# Side-chain chemistry at a nanobody interface with an FG-GAP repeat protein

The target is an FG-GAP repeat-containing protein from Parafilimonas, possibly one domain of it. The binder is a nanobody, a single antibody domain whose loops CDR1, CDR2 and CDR3 do most of the touching.

Target sequence: MMLLPNIFHKYRCMKPSLFFTCLFLFIFSTVQSAAQSKKFDTTVKMGEQGFRVECNNKNADKNEVTVSPINLQVSGRKPSFSVYGKVLNAFTDDMNDDGRPDLAICVYSGDNDAIGSVVAISYNADKGFDPIFFPDIYLDAKIREGYKGYDVFSPLTGTLMRKFPVYMPGDAADKPTGGTRVVQYKAMMENGRQSFKVLRSYDTK

Starting nanobody sequence: QVQLQESGGGLVQPGGSLRLSCAASGSISGFFYLGWYRQPPGKQREWVATIWLGFIRTYADSVKGRFAISRDNAKNTVYLQMNDLKPEDTAVYYCNAYRAGRDSWGQGTQVTVSS

Here is the predicted structure of the unmutated complex.
């Protein structure tokens, strides 16, 4: 089971009770703390190699992300690009089985920053950076059944795991009763580009 | 969902040049990925060039040094400059845009390189 309010403290910046608590306990820094608590600045590594991911998350809908390689041979300037949503997590793993770190950036949008997706970047020392495309969940009718967001993404042995609560008809927004859907993705080369493809999907209680 | 329309294809002699354009129906600023693909006669569609993460340009080995991808955000247009064209570059060329887990594809423009 996902405890939606509790598990999203780490991966999400916004809860109603947090605002009220901050006002009562942190009168001197409430405004600055709220602004800084939404900034994302995290380093993720596989061994000594990895990425620093920065996003100030100032805007509700479109934010700038900067990616700084760590101990990777790359030429040119740091990648800097827009995402539609807020960056609330990032991780690295060898997601395409080439022995090198790849980056997954978890981007959340919509009401309550609930709708998760991934911007994924593979690294190849000979080719530089290359995308691994992550599919829109709404294009898969079976997987999207009962989906209202609150995704948690994580690596698992070269695959990408996505977990979210399943809402049954009539469920209240804070009380999903359909268990948890787990979707496991694998990066695959198809028609000259890398994309995550569903390996398996199942529900748990 | 952006609509894409290619233009600039045609017949050209080996060693010649063409510039393809891809006009988008909306803003292309902030697109994660903009790219060109081609489908040679009787073959599967293959990747040609990408401009992504705002400025990173990558190319298939078969076109490196001869082709250059660029974008003009003010005109919502992506370009493919093709130089030193060879008969094996004959194909229908497709523009592709990717955002928020979804692809958009153009209708294609024919490029024919023949002596």
């Amino acid at each position: 089971m996902m405890l939606l309010p509790n598990i999203f403290h780490k991966y999400r910046c916004m809860k109603p009770s947090l605002f009220f608590t901050c006002l009562f306990l942190f009168i001197f820094s409430t405004v600055q703390s709220a602004a800084q608590s939404k900034k994302f600045d995290t380093t993720v590594k596989m061994g000594e190699q990895g990425f620093r991911v920065e996003c100030n998350n100032k805007n509700a809908d479109k934010n700038e992300v900067t990616v700084s390689p760590i101990n990777l041979q790359v030429s040119g300037r740091k990648p800097s690009f827009s995402v539609y949503g807020k960056v609330l997590n990032a991780f690295t793993d060898d997601m395409n089985d080439d022995g090198r770190p790849d980056l997954a950036i978890c981007v959340y949008s919509g009401d309550n920053d609930a709708i998760g997706s991934v911007v994924a970047i593979s690294y190849n020392a000979d080719k530089g950076f290359d995308p691994i495309f992550f599919p829109d969940i709404y294009l898969d009718a079976k997987i999207r059944e009962g989906y209202k967001g609150y995704d948690v993404f994580s690596p698992l042995t070269g695959t990408l795991m996505r977990k979210f609560p399943v809402y049954m008809p009539g469920d209240a927004a804070d009380k999903p009763t359909g268990g948890t859907r787990v979707v496991q993705y694998k990066a695959m080369m198809e028609n000259g580009r890398q994309s995550f493809k569903v390996l398996r999907s199942y529900d748990t209680k | 969902q952006v609509q894409l329309q290619e233009s600039g294809g045609g017949l050209v002699q080996p060693g010649g040049s063409l510039r393809l354009s891809c006009a988008a129906s909306g803003s292309i600023s902030g697109f994660f990925y903009l790219g060109w693909y081609r489908q040679p006669p009787g073959k599967q569609r293959e990747w040609v060039a990408t401009i992504w993460l705002g400025f990173i340009r990558t190319y298939a080995d078969s076109v490196k040094g001869r082709f250059a991808i660029s974008r003009d955000n003010a005109k919502n247009t992506v370009y493919l400059q093709m130089n030193d064209l060879k008969p094996e570059d004959t194909a229908v060329y497709y523009c592709n845009a990717y955002r928020a887990g979804r692809d958009s594809w153009g209708q294609g423009t024919q490029v024919t390189v023949s002596s």

Residues are numbered sequentially along each chain as shown. All structures and binding outcomes described here were computed, not measured in a laboratory.

The site lies mainly on target strands, with loops at its edges. Its greasy surface includes F81, V119, I121, F129 and P131, with F133 in a neighbouring loop; charged residues such as K62, D130 and R193 are interspersed. In the starting model, binder F32 and Y33 (CDR1) and W52, L53 and I56 (CDR2) covered much of the greasy surface. In CDR3, R99 lay against target Y84, R102 paired with target D136, and D103 paired with target R193.

Each trial altered the template, meaning the best design so far, and was compared with it. The starting nanobody was the first template.

## 1. Trial 1: Y98Q + G101S

Both positions are in CDR3. Y98 packed against target F133, and its side chain hydrogen-bonded to the backbone of target F134. G101 shared a backbone-to-backbone hydrogen bond with target D136.

The pair ranked far worse in silico, so the template stayed. No reliable placement emerged for the variant. Glutamine lacks the aromatic ring that tyrosine laid on F133, a plausible contributor, but the effects of the two substitutions cannot be separated.

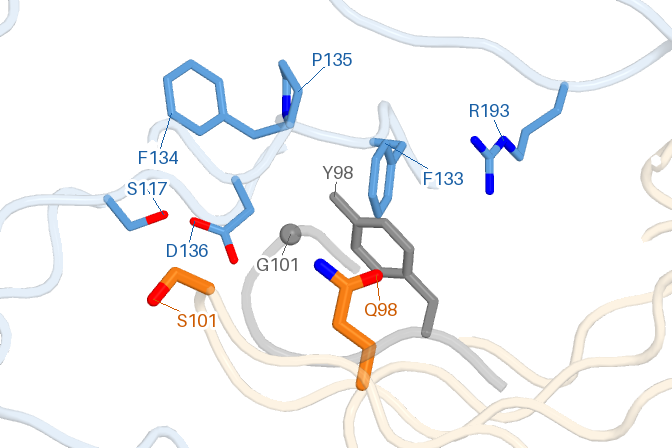
Close-up of Y98Q + G101S, with old side chains gray, new ones orange and target residues, including F133, F134 and D136, blue. In every panel, a dashed line is a polar contact in that particular model; only those that persist from model to model count as bonds in the text.

## 2. Trial 2: I56V + R102H

I56, in CDR2, packed on target F129. R102, in CDR3, packed on target D136 and L139 and formed a salt bridge with D136.

The double variant was expected to reduce affinity greatly, and the template was kept. The model again lost a dependable binding pose. Histidine is a weaker and less certain carrier of positive charge than arginine, which may have cost the D136 pairing; the part played by I56V is unknown.

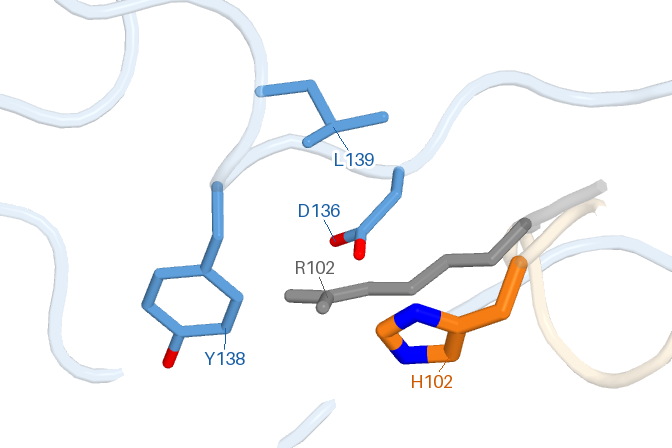
Close-up of R102H, with target residues D136, Y138 and L139 drawn.

## 3. Trial 3: Y33P + L53I

Y33, in CDR1, packed on target P131 and F133. L53, in CDR2, sat against target P79, F81 and I121.

This pair underperformed the template by a wide margin in silico and was dropped. No trustworthy pose was found. Proline removes the aromatic ring at position 33, probably a substantial loss, whereas L53I only reshapes a greasy side chain. The trial could not apportion the damage.

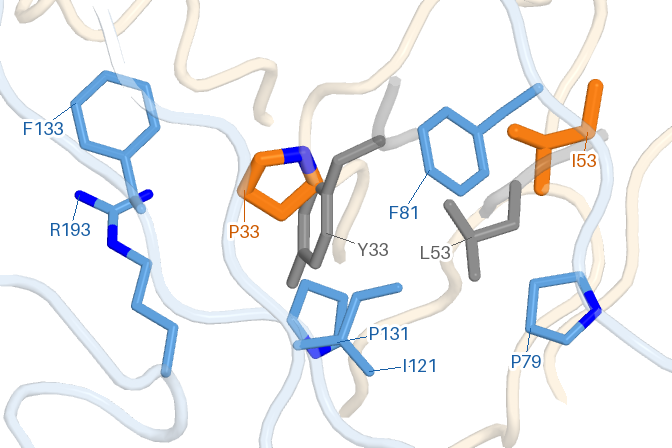
Close-up of Y33P + L53I, with target residues including P79, F81, I121, P131 and F133 drawn.

## 4. Trial 4: F32L

In CDR1, F32 packed on target V119 and P131. Leucine is also greasy, but smaller and without a ring.

The modelled interface improved, and F32L was carried into the template. L32 kept V119, gave up P131 and gained F81. Elsewhere, the side chain of binder W52 gained a hydrogen bond to the backbone of target F129, and binder Y98 gained packing on target R193. Leucine's compact shape may simply have suited this greasy patch better.

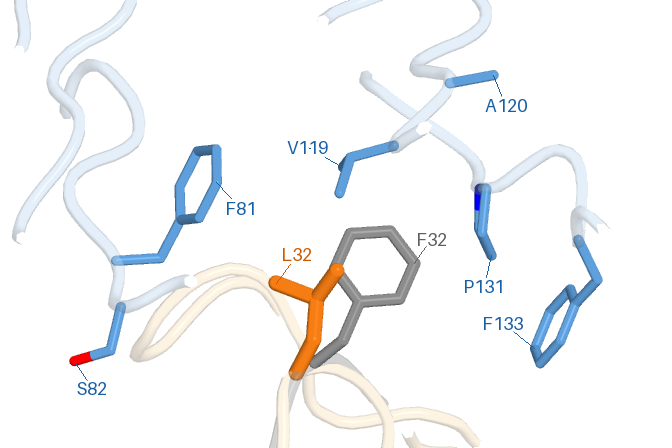
Close-up of F32L, with target residues including F81, V119 and P131 drawn.

## 5. Trial 5: R102K

R102 still packed on target D136 and L139 and held its salt bridge to D136. Lysine retains the positive charge but carries it on a different head group.

The substitution ranked far worse, leaving the template unchanged, and its placement could not be modelled with confidence. Charge alone was apparently not enough here; arginine's broader, flatter head group may have mattered.

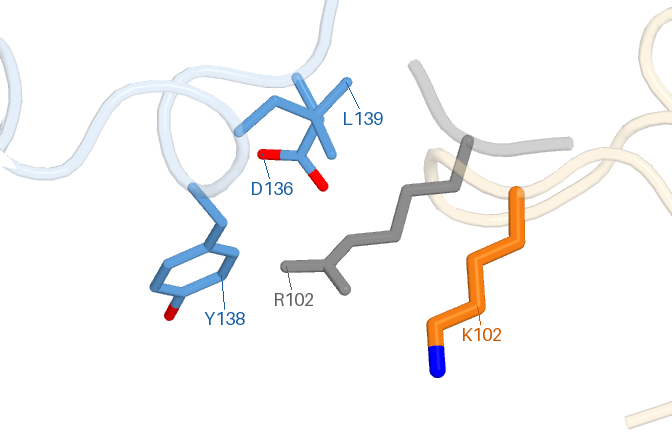
Close-up of R102K, with target residues D136, Y138 and L139 drawn.

## 6. Trial 6: L32V + G101D

L32 packed on target F81 and V119, while G101 kept its backbone-to-backbone hydrogen bond with target D136. The substitutions shortened the first side chain and put an acid at the second position.

Predicted affinity fell steeply, and the template stood. The variant had no credible pose. A new negative charge near D136 would be expected to repel it, though the shorter valine could also have contributed.

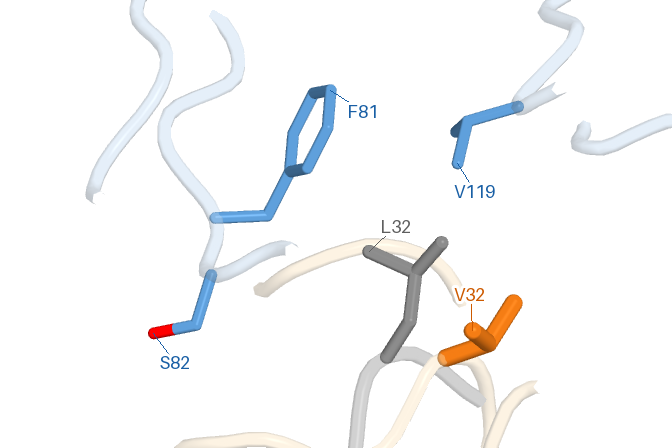
Close-up of L32V, with target residues F81, S82 and V119 drawn.

## 7. Trial 7: L53A + Y98N

L53 covered target P79, F81 and I121. Y98 packed on target F133 and R193, and its side chain hydrogen-bonded to the backbone of F134.

Together the substitutions ranked far below the template, which was retained. The model gave no dependable arrangement. Both new side chains are smaller, so lost packing is a reasonable inference, but neither was tested alone.

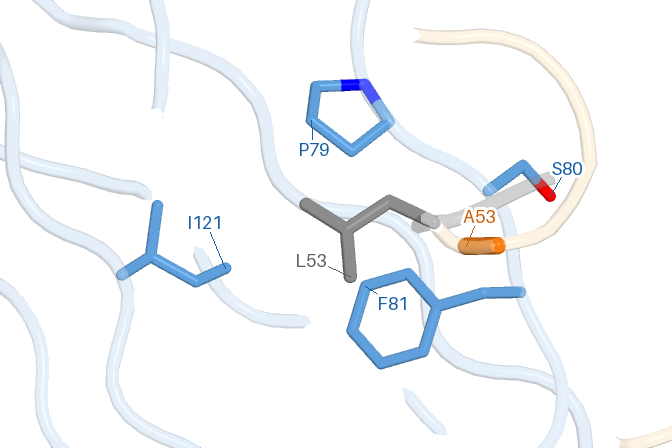
Close-up of L53A, the variant laid onto the earlier design's pose, with target residues P79, S80, F81 and I121 drawn.

## 8. Trial 8: Y33F

Y33 packed on target P131 and F133. Phenylalanine keeps the ring and removes only the hydroxyl group.

Even so, the modelled interface deteriorated severely, and the template did not change. No firm pose was recovered. Y33 had no modelled hydrogen bond to the target, so its contacts do not explain why the hydroxyl mattered.

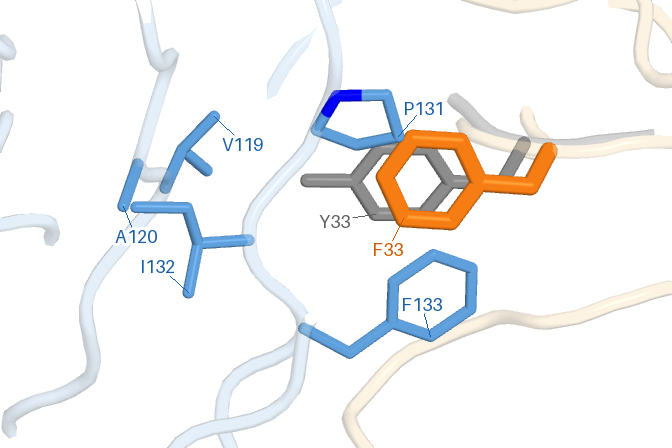
Close-up of Y33F, with target residues including V119, P131 and F133 drawn.

## 9. Trial 9: A100T

A100, in CDR3, made only marginal contact with target D136. Threonine adds a little bulk and a hydroxyl group.

Expected affinity was essentially unchanged, and the template was kept. The pose shifted: the T100 side chain hydrogen-bonded to the backbone of target Y84 and packed on V107. Binder Y37 and W47 gained contacts with target R193, and T58 gained P131. Against this, Y33 lost P131, W52 lost its hydrogen bond to F129's backbone, and Y98 lost R193. The gains and losses may have roughly cancelled.

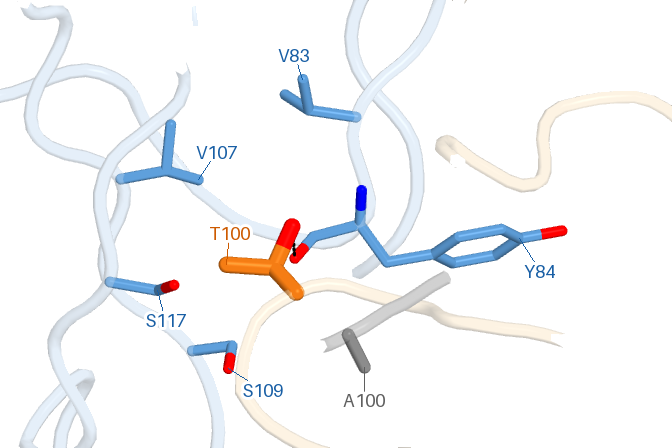
Close-up of A100T, with target residues including V83, Y84 and V107 drawn.

## 10. Trial 10: G30S + G101P

G30, in CDR1, lay just within reach of target Y84. G101 still shared its backbone hydrogen bond with target D136.

The pair outperformed the template in silico, and both substitutions were carried forward. S30 formed hydrogen bonds with target S82 through both its backbone and its side chain. P101 exchanged the D136 bond for packing on Y84 and S109. The pose shifted, costing R102 its contacts with D136 and Y98 its packing on R193. New polar contacts at S82 and packing at Y84 plausibly outweighed these losses, but the trial does not show which substitution helped.

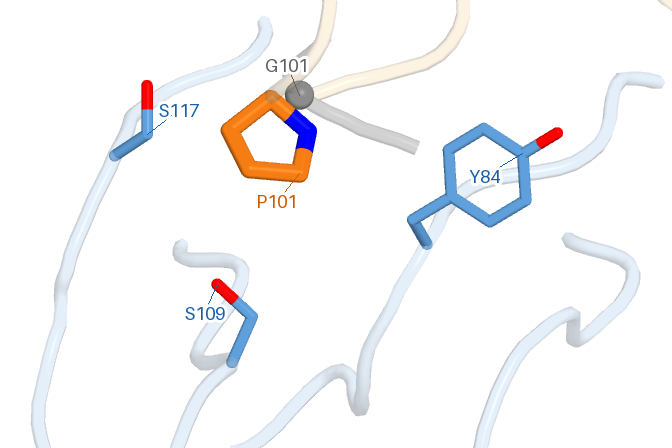
Close-up of G101P, the old binder laid onto the new pose, with target residues Y84, S109 and S117 drawn.

## 11. Trial 11: Y33F

The same substitution was now tried in the new template, where Y33 again packed on target P131 and F133.

It was expected to reduce affinity drastically, so Y33 stayed. As before, no secure pose was found. The hydroxyl seemed to matter in both templates, for a reason the listed contacts do not reveal.

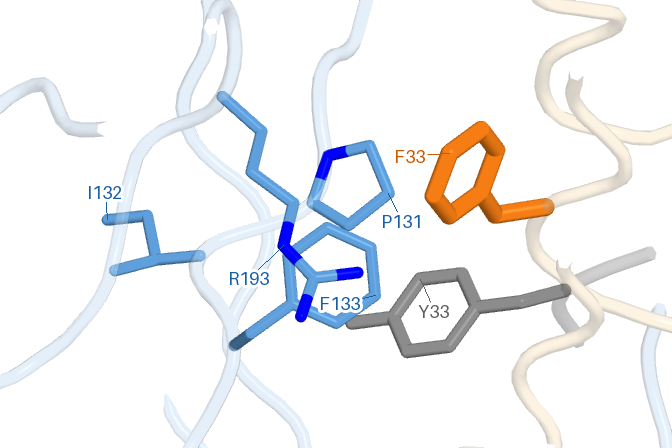
Close-up of Y33F in the newer template, with target residues P131, I132, F133 and R193 drawn.

## 12. Trial 12: Y98L

After the pose shift, Y98 had only slight contact with target S117. Leucine offered a greasy side chain with neither ring nor hydroxyl.

The variant ranked far worse, and the template was unchanged. L98 held no lasting contact with the target. Losing so slight a contact does not account for so large a predicted drop.

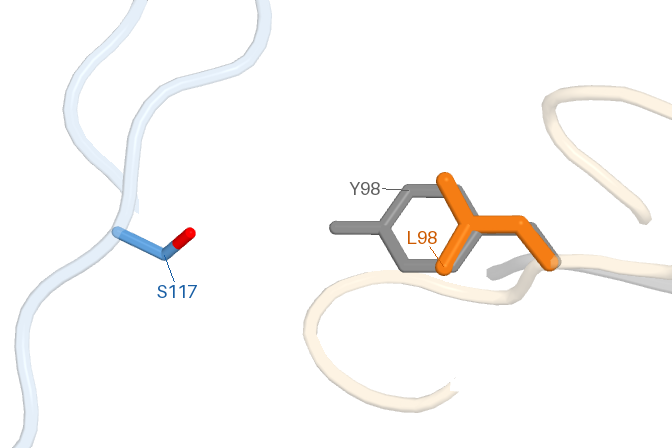
Close-up of Y98L, with target residue S117 drawn.

## 13. Trial 13: Y98P + A100Q

Y98 still only grazed target S117. A100 packed on target V83 and shared a backbone-to-backbone hydrogen bond with Y84.

In silico the pair fell far short of the template and was discarded, with no convincing pose. Glutamine's extra bulk may have disturbed the close approach at A100, but Y98P changed at the same time, so the cause remains open.

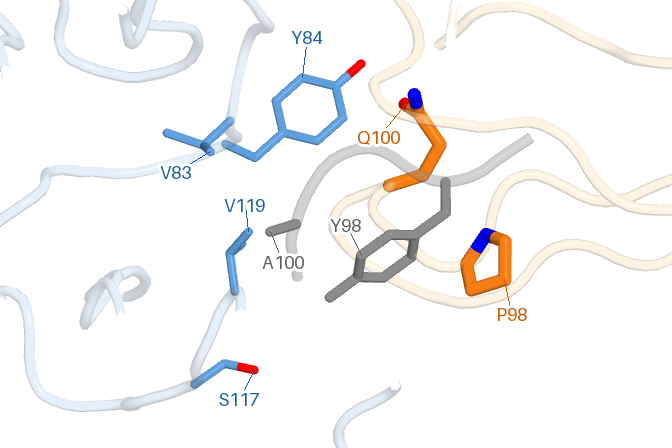
Close-up of Y98P + A100Q, the variant laid onto the earlier design's pose, with target residues V83, Y84, S117 and V119 drawn.

## 14. Trial 14: L53H

L53 packed on target P79 and F81. Histidine replaced its greasy side chain with a polar ring.

The modelled interface deteriorated markedly, and the template kept L53. The variant could not be placed reliably. A polar group is probably a poor match for this greasy contact.

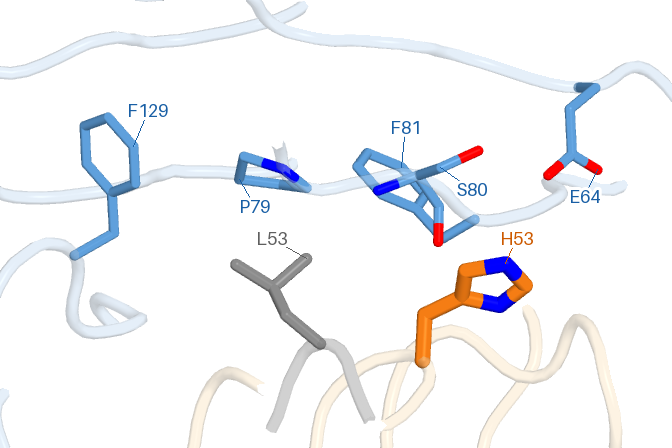
Close-up of L53H, with target residues including P79, F81 and F129 drawn.

## 15. Trial 15: R99Y

R99, in CDR3, packed on target K62, S82, V83 and Y84 and hydrogen-bonded to S82 and Y84, despite lying near the like charge of K62.

Tyrosine was expected to reduce affinity strongly, so R99 remained. Y99 packed on K62 and Y84 and hydrogen-bonded to K62, but lost S82 and V83. Relieving the like charge evidently did not compensate; the narrower set of contacts may be part of the reason.

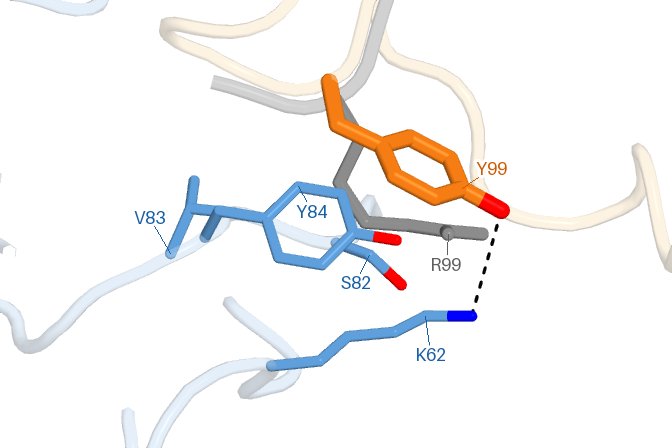
Close-up of R99Y, with target residues K62, S82, V83 and Y84 drawn.

## 16. Trial 16: I56R

I56 packed on target F129, with the acidic target residue D130 next in sequence. Arginine exchanged a greasy side chain for a long, positively charged one.

The variant ranked better than the template and replaced it. R56 formed a salt bridge with D130 in place of the F129 packing. Pairing opposite charges is the likely source of the predicted gain.

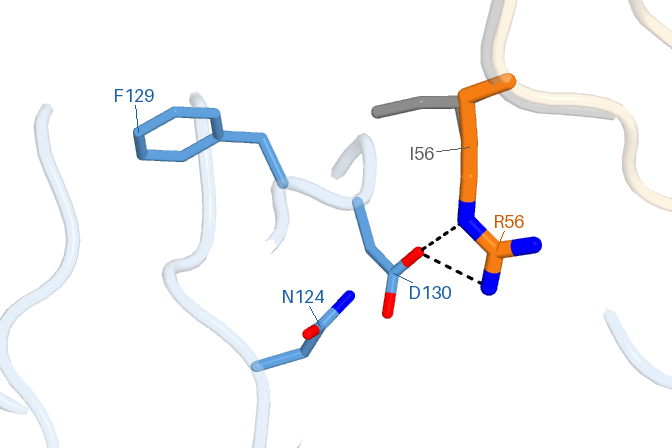
Close-up of I56R, with target residues N124, F129 and D130 drawn.

## 17. Trial 17: A100T

This substitution returned in a different setting: A100 now shared a backbone-to-backbone hydrogen bond with target Y84.

This time it ranked far worse, and the template stayed. No reliable pose survived. In the shifted arrangement, the added bulk may no longer have been tolerated.

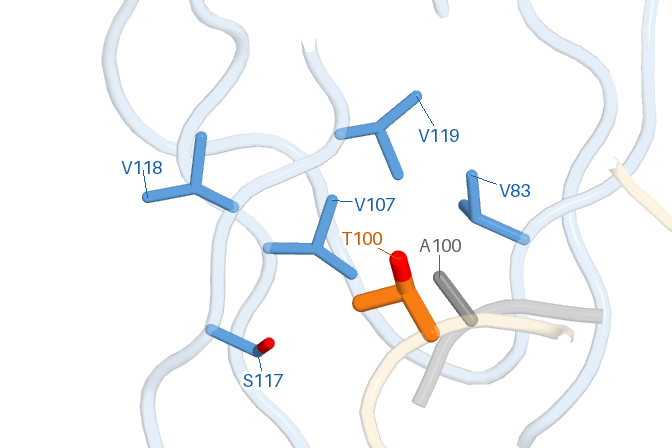
Close-up of A100T in the newer template, with target residues including V83, V107 and V119 drawn.

## 18. Trial 18: R99Q

R99 retained its packing on target K62, S82, V83 and Y84 and its hydrogen bonds to S82 and Y84. Glutamine is polar but shorter and uncharged.

It underperformed in silico, though less severely than R99Y had, and the template was kept. Q99 still packed on S82 and Y84 and hydrogen-bonded to S82, but lost K62, V83 and the hydrogen bond to Y84. Its shorter reach probably explains part of the decline.

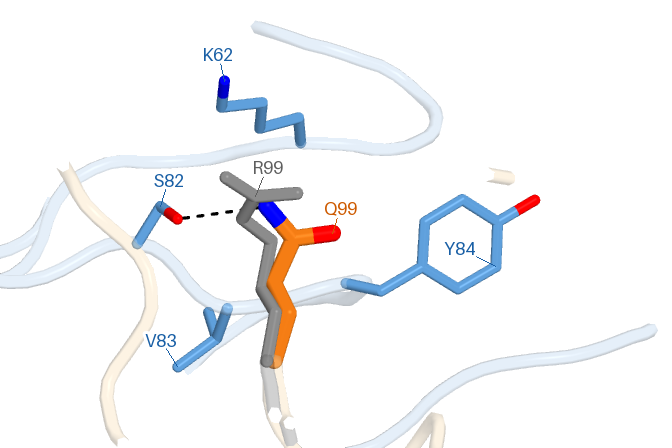
Close-up of R99Q, with target residues K62, S82, V83 and Y84 drawn.

## The final design

The best design overall was the one from trial 16, combining G30S, F32L, I56R and G101P. It ranked far better than the starting nanobody, with a confidently predicted interface.

Final nanobody sequence: QVQLQESGGGLVQPGGSLRLSCAASGSISSFLYLGWYRQPPGKQREWVATIWLGFRRTYADSVKGRFAISRDNAKNTVYLQMNDLKPEDTAVYYCNAYRAPRDSWGQGTQVTVSS

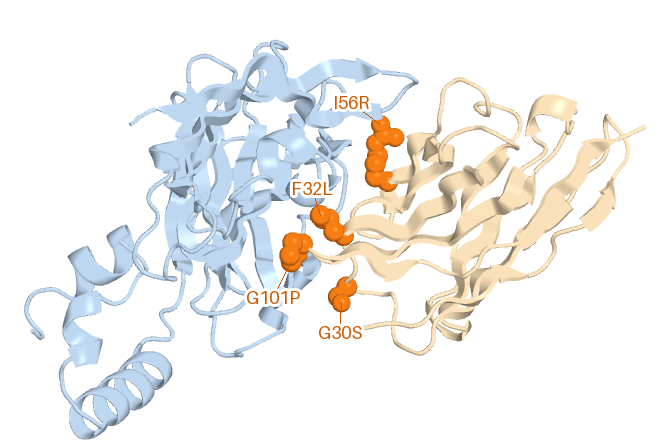
The whole final complex, with the target pale blue, the binder pale orange and the side chains that differ from the start shown as orange spheres.

## What this target wants from a binder

The predictions favor a greasy centre framed by polar and charged contacts. At position 32, leucine suited target F81 and V119 better than phenylalanine did. Position 53 also favors leucine, against P79 and F81: histidine failed alone, while alanine and isoleucine failed only in company. Y33 should be kept, since even phenylalanine failed in two templates. Y98 also deserves caution: leucine failed alone, although the final pose offers little explanation.

Around that centre, arginine at 56 is favored for its pairing with target D130, and arginine at 99 for its broad contact with K62, S82, V83 and Y84. S30 and P101 are favored as a pair, by S82 and Y84 respectively; their separate contributions are unknown. A100 is best left small in the final pose, where threonine failed despite being neutral earlier.

R102 is less settled. Lysine failed there while arginine was paired with D136, but that pairing later disappeared, and R102 packs on Y84 in the final model without having been retested. The predictions therefore advise against polar replacements at L53, trimming Y33, shortening R99, or assuming that a substitution will behave the same after the pose has shifted.